# Minibinder design against a Spirochaetota histidine kinase/HSP90-like ATPase domain

The starting design is a helical, 79-residue minibinder that sits against a histidine kinase/HSP90-like ATPase domain-containing protein from an unclassified member of the Spirochaetota.

Target: MNDNKEVKIHLSIKPTWSILKEVHEKTETFLKNKNFKIDFIEATIMCGAELVENAIKYGSEDEGHSIITFDLTTHEGEVVITVTNGIKDEKDALNVKTHIDKVKRTDDPGKLYTERLMELMENPKPGVSQLGLYRIAYEGEFKLDYIFKNKLLSVIAQRKY

Starting design: MELSEKQEEVIEFFEGAFEYLDEEYPPGEGEDLVFSIILSLFQILFKIFDDREEKADTVYEILKRNPESRSFRFFLRRL

This is the structural model for those sequences.
């Protein structure tokens, strides 16, 4: 019966920086109404913000492909956030893939995040650092995945509660 | 984690610097300067300690102990 109602927040929005406020407010309201603990709410808001920021930075500006989709679902003790955007430069998708693959393979997200920080402090790479992905894994305790197909990148973050 | 007295002193210096920057530069003011100051402090940290694990442990503790600093969060986001 309820399998078809698994999405709890769905936004399909043009990539403007004001989307961050809407994602924050909807995520916060939903999770507070479900009595989640404040640190879980803050981690989930941070995760959503980082993923949406990436979608805005790397998203296609072409008409018909500029829409960002934000989905938050809760099911059987797990929250899943999926952000989908069109990709304007396939090298950006490869960059995201490379970093998510590192995050997926690590046994120690804190050590990985610290190592990435040190690398960037020694050789800054503004605009392409992807430090947010490492933060999602370490501070947020989310597991990351991705799907890249037909010039659409979906980044998926999940955390048990 | 057991940290040396030198590491603790460096961490305390960073905590004080973040507090100062948070008070001195309201949101939206001095962003380039705040970023440059924090980056420079970490680069000095890398010169103070020669051992790679000692550097990483110190950076990790700074990261772990200052989650609420507005200036540090800005630095990490921009980095």
């Amino acid at each position: 019966m309820n399998d078809n109602k698994e999405v709890k927040i769905h936004l399909s929005i043009k990539p403007t920086w004001s989307i961050l406020k809407e994602v924050h407010e909807k995520t916060e309201t939903f999770l507070k109404n479900k009595n989640f603990k404040i640190d879980f709410i803050e981690a989930t808001i941070m995760c959503g913000a980082e993923l949406v920021e990436n979608a805005i930075k790397y998203g296609s500006e072409d008409e018909g492909h500029s829409i960002i989709t934000f989905d938050l679902t809760t099911h059987e003790g797990e929250v899943v956030i999926t952000v989908t955007n069109g990709i304007k430069d396939e090298k950006d998708a490869l960059n995201v893939k490379t970093h998510i693959d590192k995050v997926k393979r690590t046994d120690d997200p804190g050590k990985l995040y610290t190592e990435r920080l040190m690398e960037l402090m020694e050789n800054p790479k503004p605009g392409v650092s992807q430090l947010g992905l490492y933060r999602i894994a370490y501070e947020g305790e989310f597991k990351l995945d991705y799907i890249f197909k037909n010039k659409l990148l979906s980044v998926i973050a999940q955390r048990k509660y | 984690m057991e940290l040396s007295e030198k590491q603790e002193e460096v961490i305390e210096f960073f905590e004080g610097a973040f507090e100062y920057l948070d008070e001195e530069y309201p949101p939206g003011e001095g962003e380039d300067l705040v970023f440059s100051i924090i980056l420079s402090l970490f680069q000095i940290l890398f010169k103070i300690f020669d051992d790679r694990e000692e550097k990483a442990d110190t950076v990790y503790e700074i990261l772990k102990r200052n989650p609420e600093s507005r200036s540090f969060r800005f630095f990490l986001r921009r980095l």

Binder helices 2, 3 and 4 meet a helical stretch of the target running from G110 to E122. The binder's L39, F42, F46 and F75 gather around target M121, while V59, Y60 and L63 lie along target G110, Y113, T114 and L117. Binder R52 and R77 form salt bridges to target glutamates. All structures and binding outcomes here come from computation, and none is measured.

Each trial alters the parent sequence, meaning the best design up to that point. Residues numbered above 79 belong to the target, and lower numbers are the binder's unless stated otherwise.

1. L79F. In silico, affinity improves over the starting design. The leucine at the binder's C-terminus touches target L120, M121 and L131. Phenylalanine keeps L120 and L131, trades M121 for L117, and adds a backbone hydrogen bond to S129. Elsewhere, L63 gains T114 and Y60 loses its hydrogen bond to Y138. The larger ring probably fills this leucine-rich patch better. L79F is carried forward.

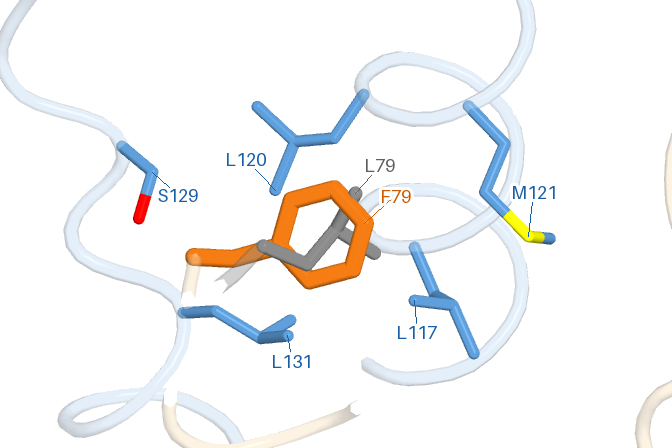
L79F near target L117, L120, M121, S129 and L131, with the old side chain gray, the new one orange and target residues blue. Each close-up shows one of several predicted models, with close polar atoms joined by dashes; only those that persist from model to model count as bonds in the text.

2. Q43L, K64L and L76D. The variant is predicted to be about as good a binder as the parent sequence. Positions 43 and 64 only graze the target, before and after. In helix 4, D76 gives up leucine's contact with L117 for a hydrogen bond to Y113 and a salt bridge to R135, but sits near the like-charged E139. Gains and losses may cancel, and the parent sequence stays.

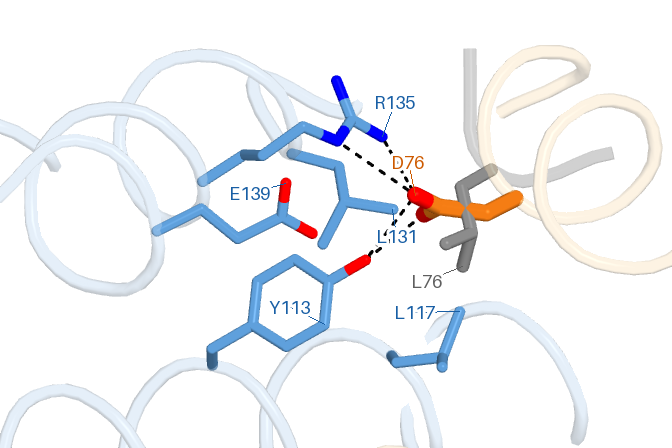
L76D with target Y113, L117, L131, R135 and E139.

3. Y60V. In a word, the prediction is worse. The tyrosine in helix 3 covers target G110, T114 and Y138, whereas valine reaches only T114, and nearby L63 loses its own contact with T114. Glycine leaves an exposed stretch of helix that a flat ring can lie against, and valine is probably too short to do so.

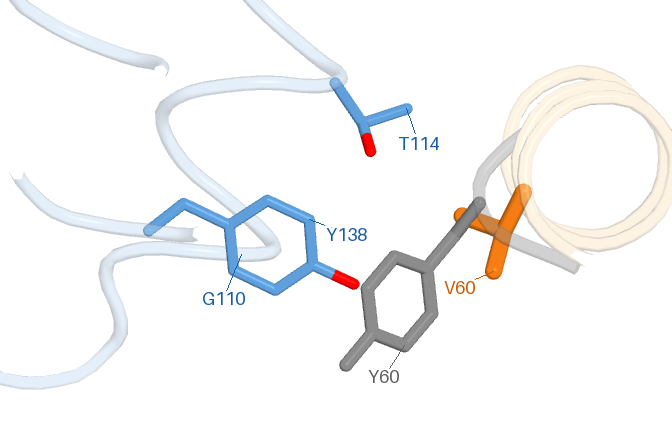
Y60V with target G110, T114 and Y138.

4. L63V, R77S and F79Y. With these changes, the binder is expected to bind less strongly. V63 keeps Y113 but no longer reaches T114 or L117, and S77 drops the salt bridge to target E53. Y79 makes the same contacts as phenylalanine. That points toward the first two changes, although the trial cannot separate them.

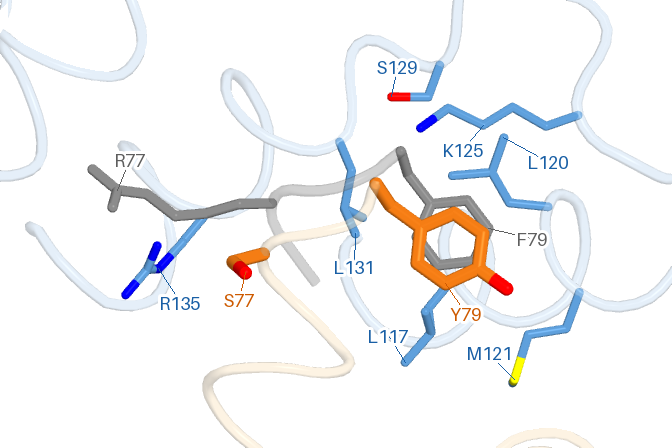
F79Y and R77S with target residues including L117, L120, S129, L131 and R135.

5. L63A. Predicted affinity declines sharply. Leucine extends from helix 3 to target Y113, T114 and L117, while alanine holds no lasting contact. A lone methyl group likely leaves a gap in the hydrophobic interface, and a new contact between F79 and M121 does not make up for it.

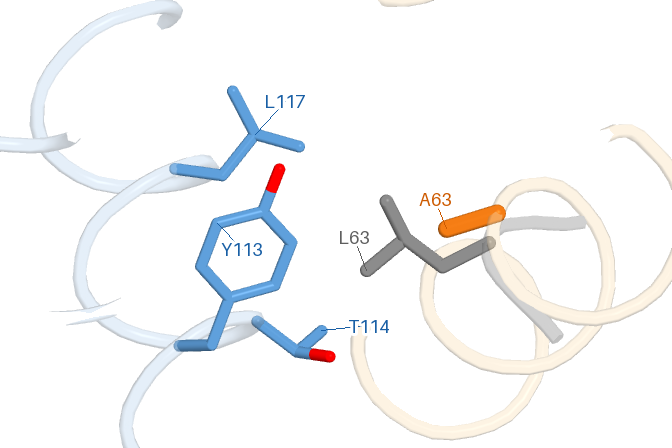
L63A with target Y113, T114 and L117.

6. Y60P, L63N and F79S. In silico, affinity falls far below that of the parent sequence. The variant cannot be placed reliably on the target, so its contacts are unknown. Three large hydrophobic side chains disappear at once, and proline may also distort helix 3. Any of these could contribute.

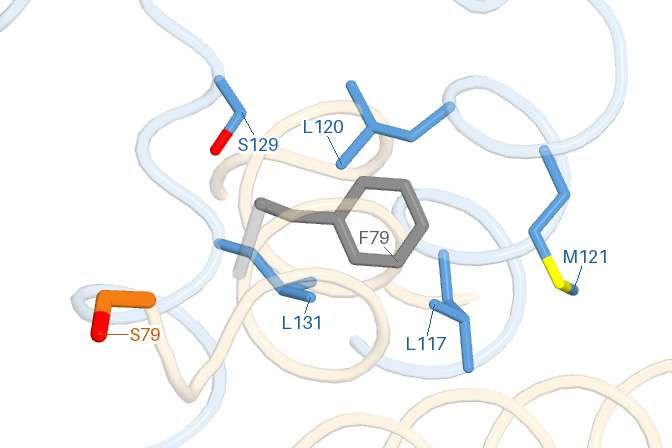
F79S, laid onto the parent sequence's pose, with target L117, L120, M121, S129 and L131.

7. V59I, L76F and R77S. This is predicted to be a much worse binder than the parent sequence. I59 adds L117 to its contacts. F76 touches L117 and L131 but lacks the backbone hydrogen bond to R135, and S77 loses the salt bridge to target E53. F79 shifts from L117 to M121. Crowding around L117 is one possible cause and the lost polar contacts are another.

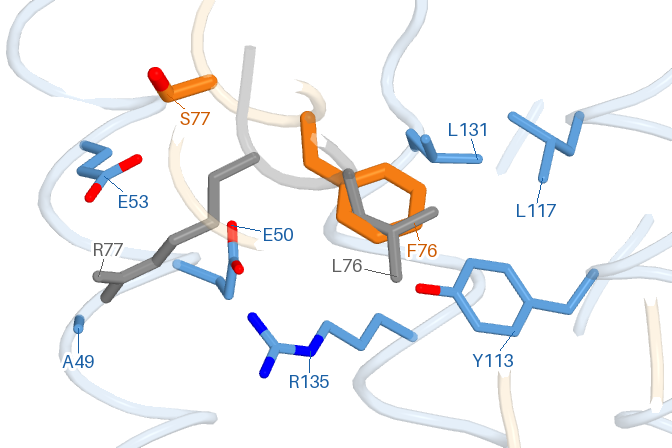
L76F and R77S with target residues including E50, E53, L117, L131 and R135.

8. R52E, Y60F and E68K. The computed result is neutral. E52 loses arginine's salt bridge to E122 and only brushes M118. F60 keeps all of tyrosine's contacts, and K68, in a loop, just skims target E42. The salt bridge appears dispensable here, unless another change offsets its loss. None of the three is kept.

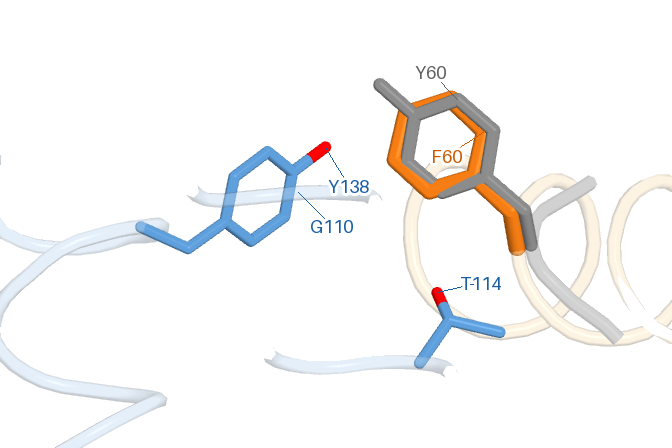
Y60F with target G110, T114 and Y138.

9. F46V. With this change, modelled binding is far weaker. Phenylalanine in helix 2 spans target M118, M121 and E122, while valine retains only E122. The small, branched side chain probably leaves empty space where the ring sat, and it is also less at home in a helix.

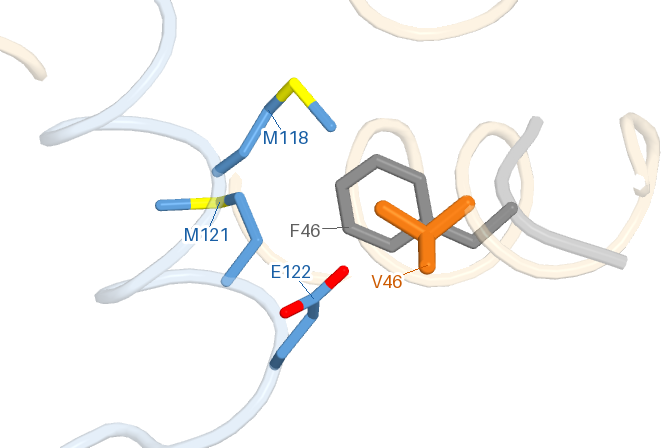
F46V with target M118, M121 and E122.

10. L63F. Predicted affinity drops steeply. The ring keeps Y113 and picks up Y138, but abandons T114 and L117. Since alanine also fares badly here, the site seems to need leucine's particular size and shape, and extra hydrophobic bulk is no substitute.

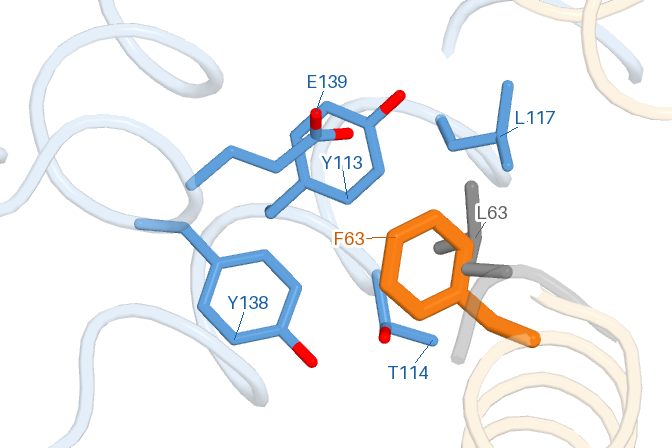
L63F with target Y113, T114, L117, Y138 and E139.

11. Y60F. In silico, affinity is on par with the parent sequence. Phenylalanine lies against G110, T114 and Y138 just as tyrosine does. Set beside Y60V, this suggests that the ring does the work and the hydroxyl adds little. Y60 remains.

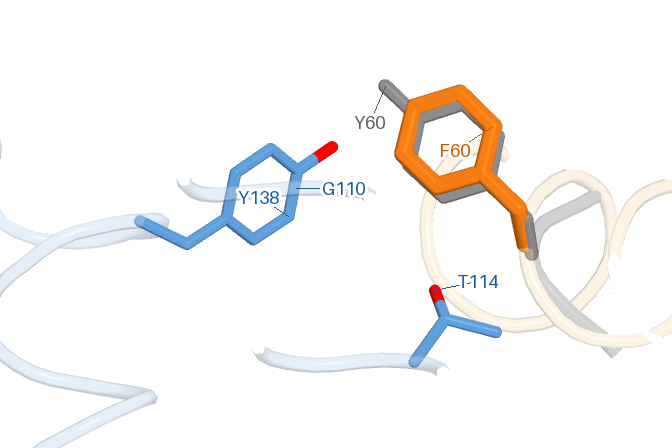
Y60F on its own, with target G110, T114 and Y138.

12. F46K, A56F and K64L. The variant is expected to be a far poorer binder. K46 forms a salt bridge with E122 but leaves both methionines. F56 spreads from M118 onto K111, T114 and E115, and position 64 stays marginal. Meanwhile L39 loses M121, R52 its salt bridge and Y60 its contact with Y138. The missing ring at 46 may be responsible, or the new one at 56 may wedge the helices apart.

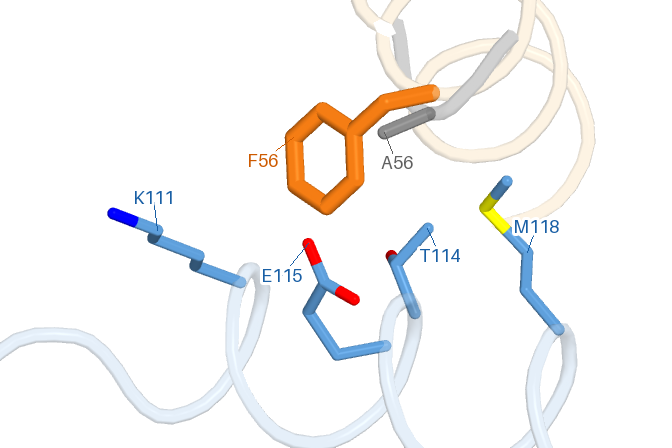
A56F with target K111, T114, E115 and M118.

13. F46Y. The prediction comes out neutral. Tyrosine still rests against E122 and now hydrogen-bonds to it, but the contacts with M118 and M121 go, as does that of F75 with M121. Valine loses the same methionines at great cost, so the retained ring or the new hydrogen bond presumably compensates. F46 remains.

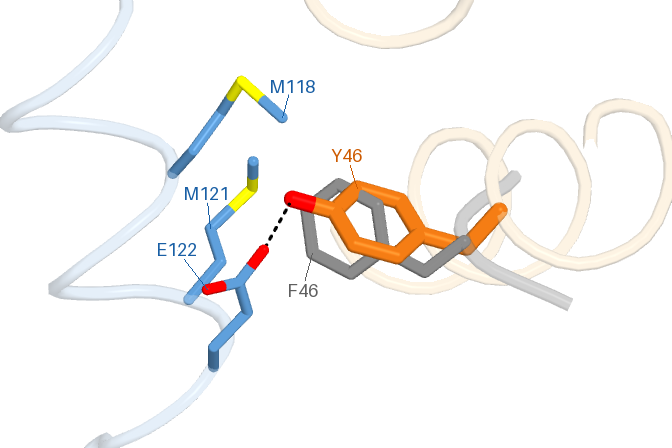
F46Y with target M118, M121 and E122.

14. V59I. With this change, the binder is predicted to bind less strongly. Both side chains touch T114 and M118 from helix 3, and the only contact lost is between L39 and M121. The contacts explain little, though the extra carbon may disturb a snug fit. This change could account for part of the decline in trial 7.

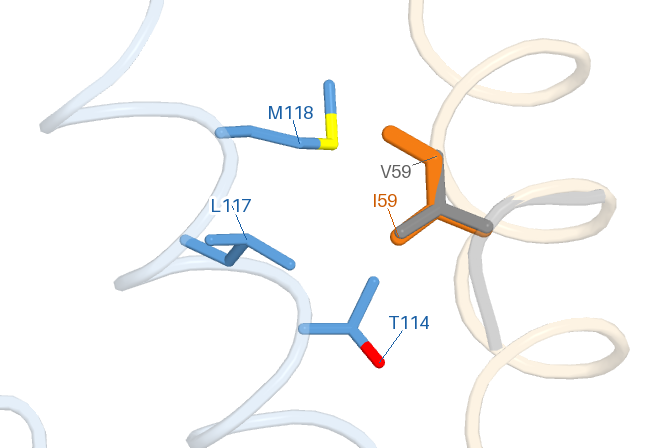
V59I with target T114, L117 and M118.

15. L39W, F42Y and L63F. Computed affinity declines greatly. In helix 2, W39 moves from M121 to P124, while Y42 stays on M121. F63 again exchanges T114 and L117 for Y138. L63F alone produces a large drop, so the trial says little about the other two changes.

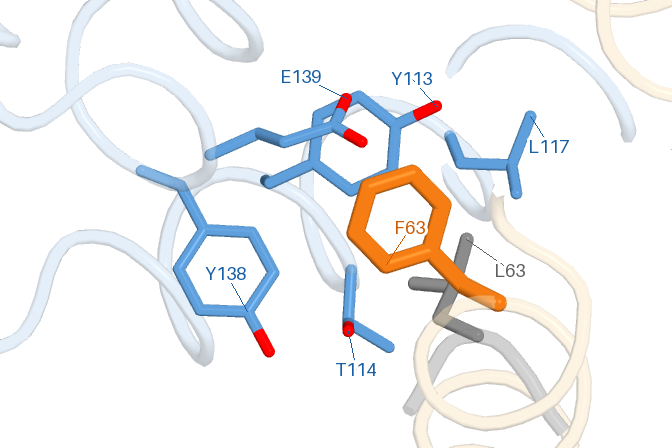
L63F in this variant, with target Y113, T114, L117, Y138 and E139.

16. R52I, K55D and R77W. In silico, affinity is much lower than that of the parent sequence. I52 and D55 both draw back from M118, and the salt bridge to E122 goes. W77 lies against target E50 and E53 without arginine's charge pairing. Removing three positive charges and adding a negative one probably suits these glutamate-bearing surfaces poorly, but no single change is isolated.

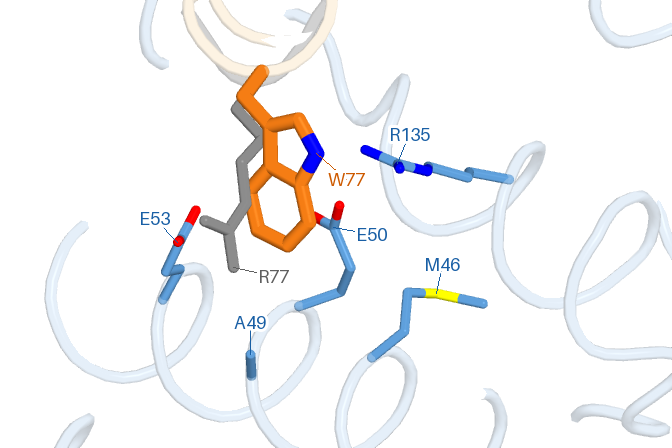
R77W with target M46, A49, E50, E53 and R135.

17. Y60H, K64R and L76Q. The variant is predicted to be a better binder than the parent sequence. H60 keeps a ring against G110 and T114, gives up Y138 and adds a hydrogen bond to T114. Q76 exchanges its contacts with L117 and R135 for a hydrogen bond to Y113, as D76 did in part, but brings no negative charge toward E139. R64 has no stable partner, and F79 gains M121. The two new hydrogen bonds are a plausible explanation, though the credit cannot be divided. All three changes are carried forward.

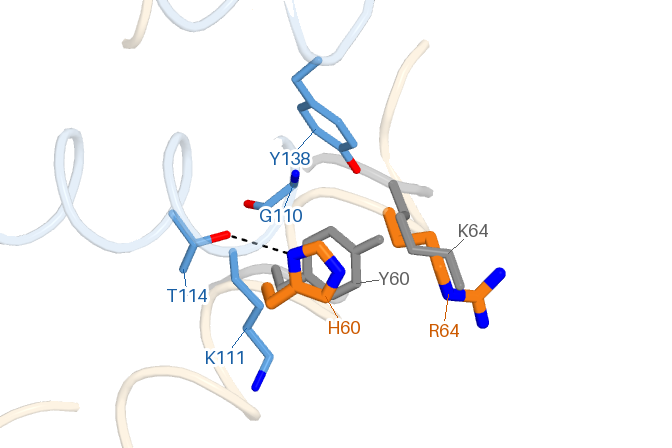
Y60H and K64R with target G110, K111, T114 and Y138.

18. R52E, R73N and F79L. The computed verdict is worse. In the new parent sequence, R52 pairs with both E115 and E122 and touches M118. Glutamate loses all of this, and D57 loses its salt bridge to K111. L79 trades M121 for L131, while position 73 stays clear of the target. Undoing the change from trial 1 may matter, as may the charge reversal, although trial 8 tolerated it.

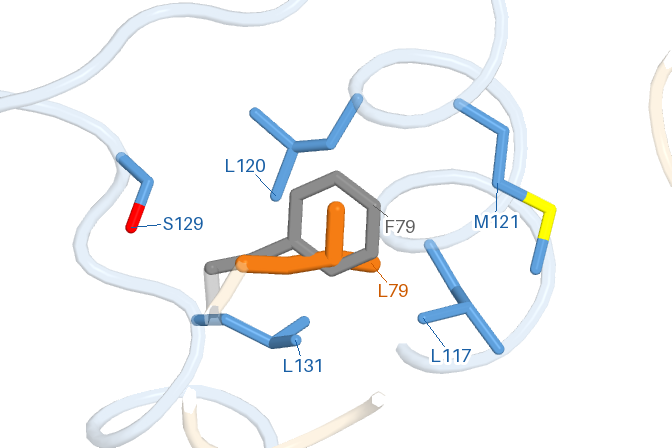
F79L with target L117, L120, M121, S129 and L131.

The best design overall comes from trial 17 and carries Y60H, K64R, L76Q and L79F. It is predicted to bind better than the starting design, and its interface is modelled with confidence.

Final design: MELSEKQEEVIEFFEGAFEYLDEEYPPGEGEDLVFSIILSLFQILFKIFDDREEKADTVHEILRRNPESRSFRFFQRRF

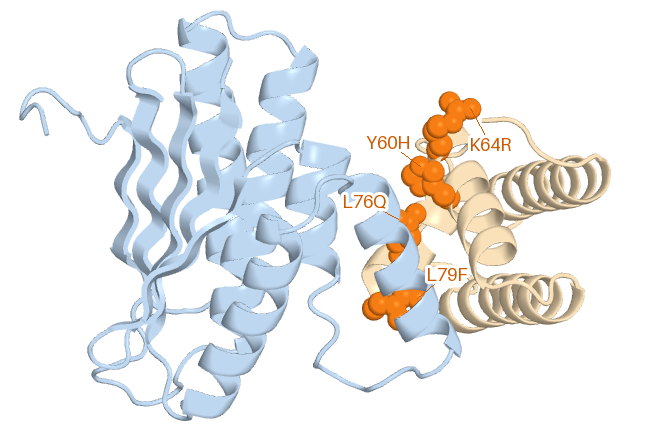
The final complex, with the target pale blue, the binder pale orange and side chains that differ from the start as orange spheres.

The predictions favor a closely fitted hydrophobic center along the target helix. Position 63 wants leucine against Y113, T114 and L117, and position 59 prefers valine to isoleucine. Position 46 wants an aromatic ring, either phenylalanine or tyrosine, while L39, F42 and F75 surround target M121. At position 79, phenylalanine is preferred to leucine beside L117 and L120. Position 60 favors a ring over G110 and T114.

Around that center, the best design uses polar side chains. H60 and Q76 hydrogen-bond to T114 and Y113, and R52 and D57 pair with opposite charges on the target, though none of these is tested alone.

The predictions argue against valine at 46 or 60, a much smaller or larger side chain at 63, and added bulk at 59. More tentatively, they also discourage a large residue at 56 and stripping several positive charges from the binder's interface at once.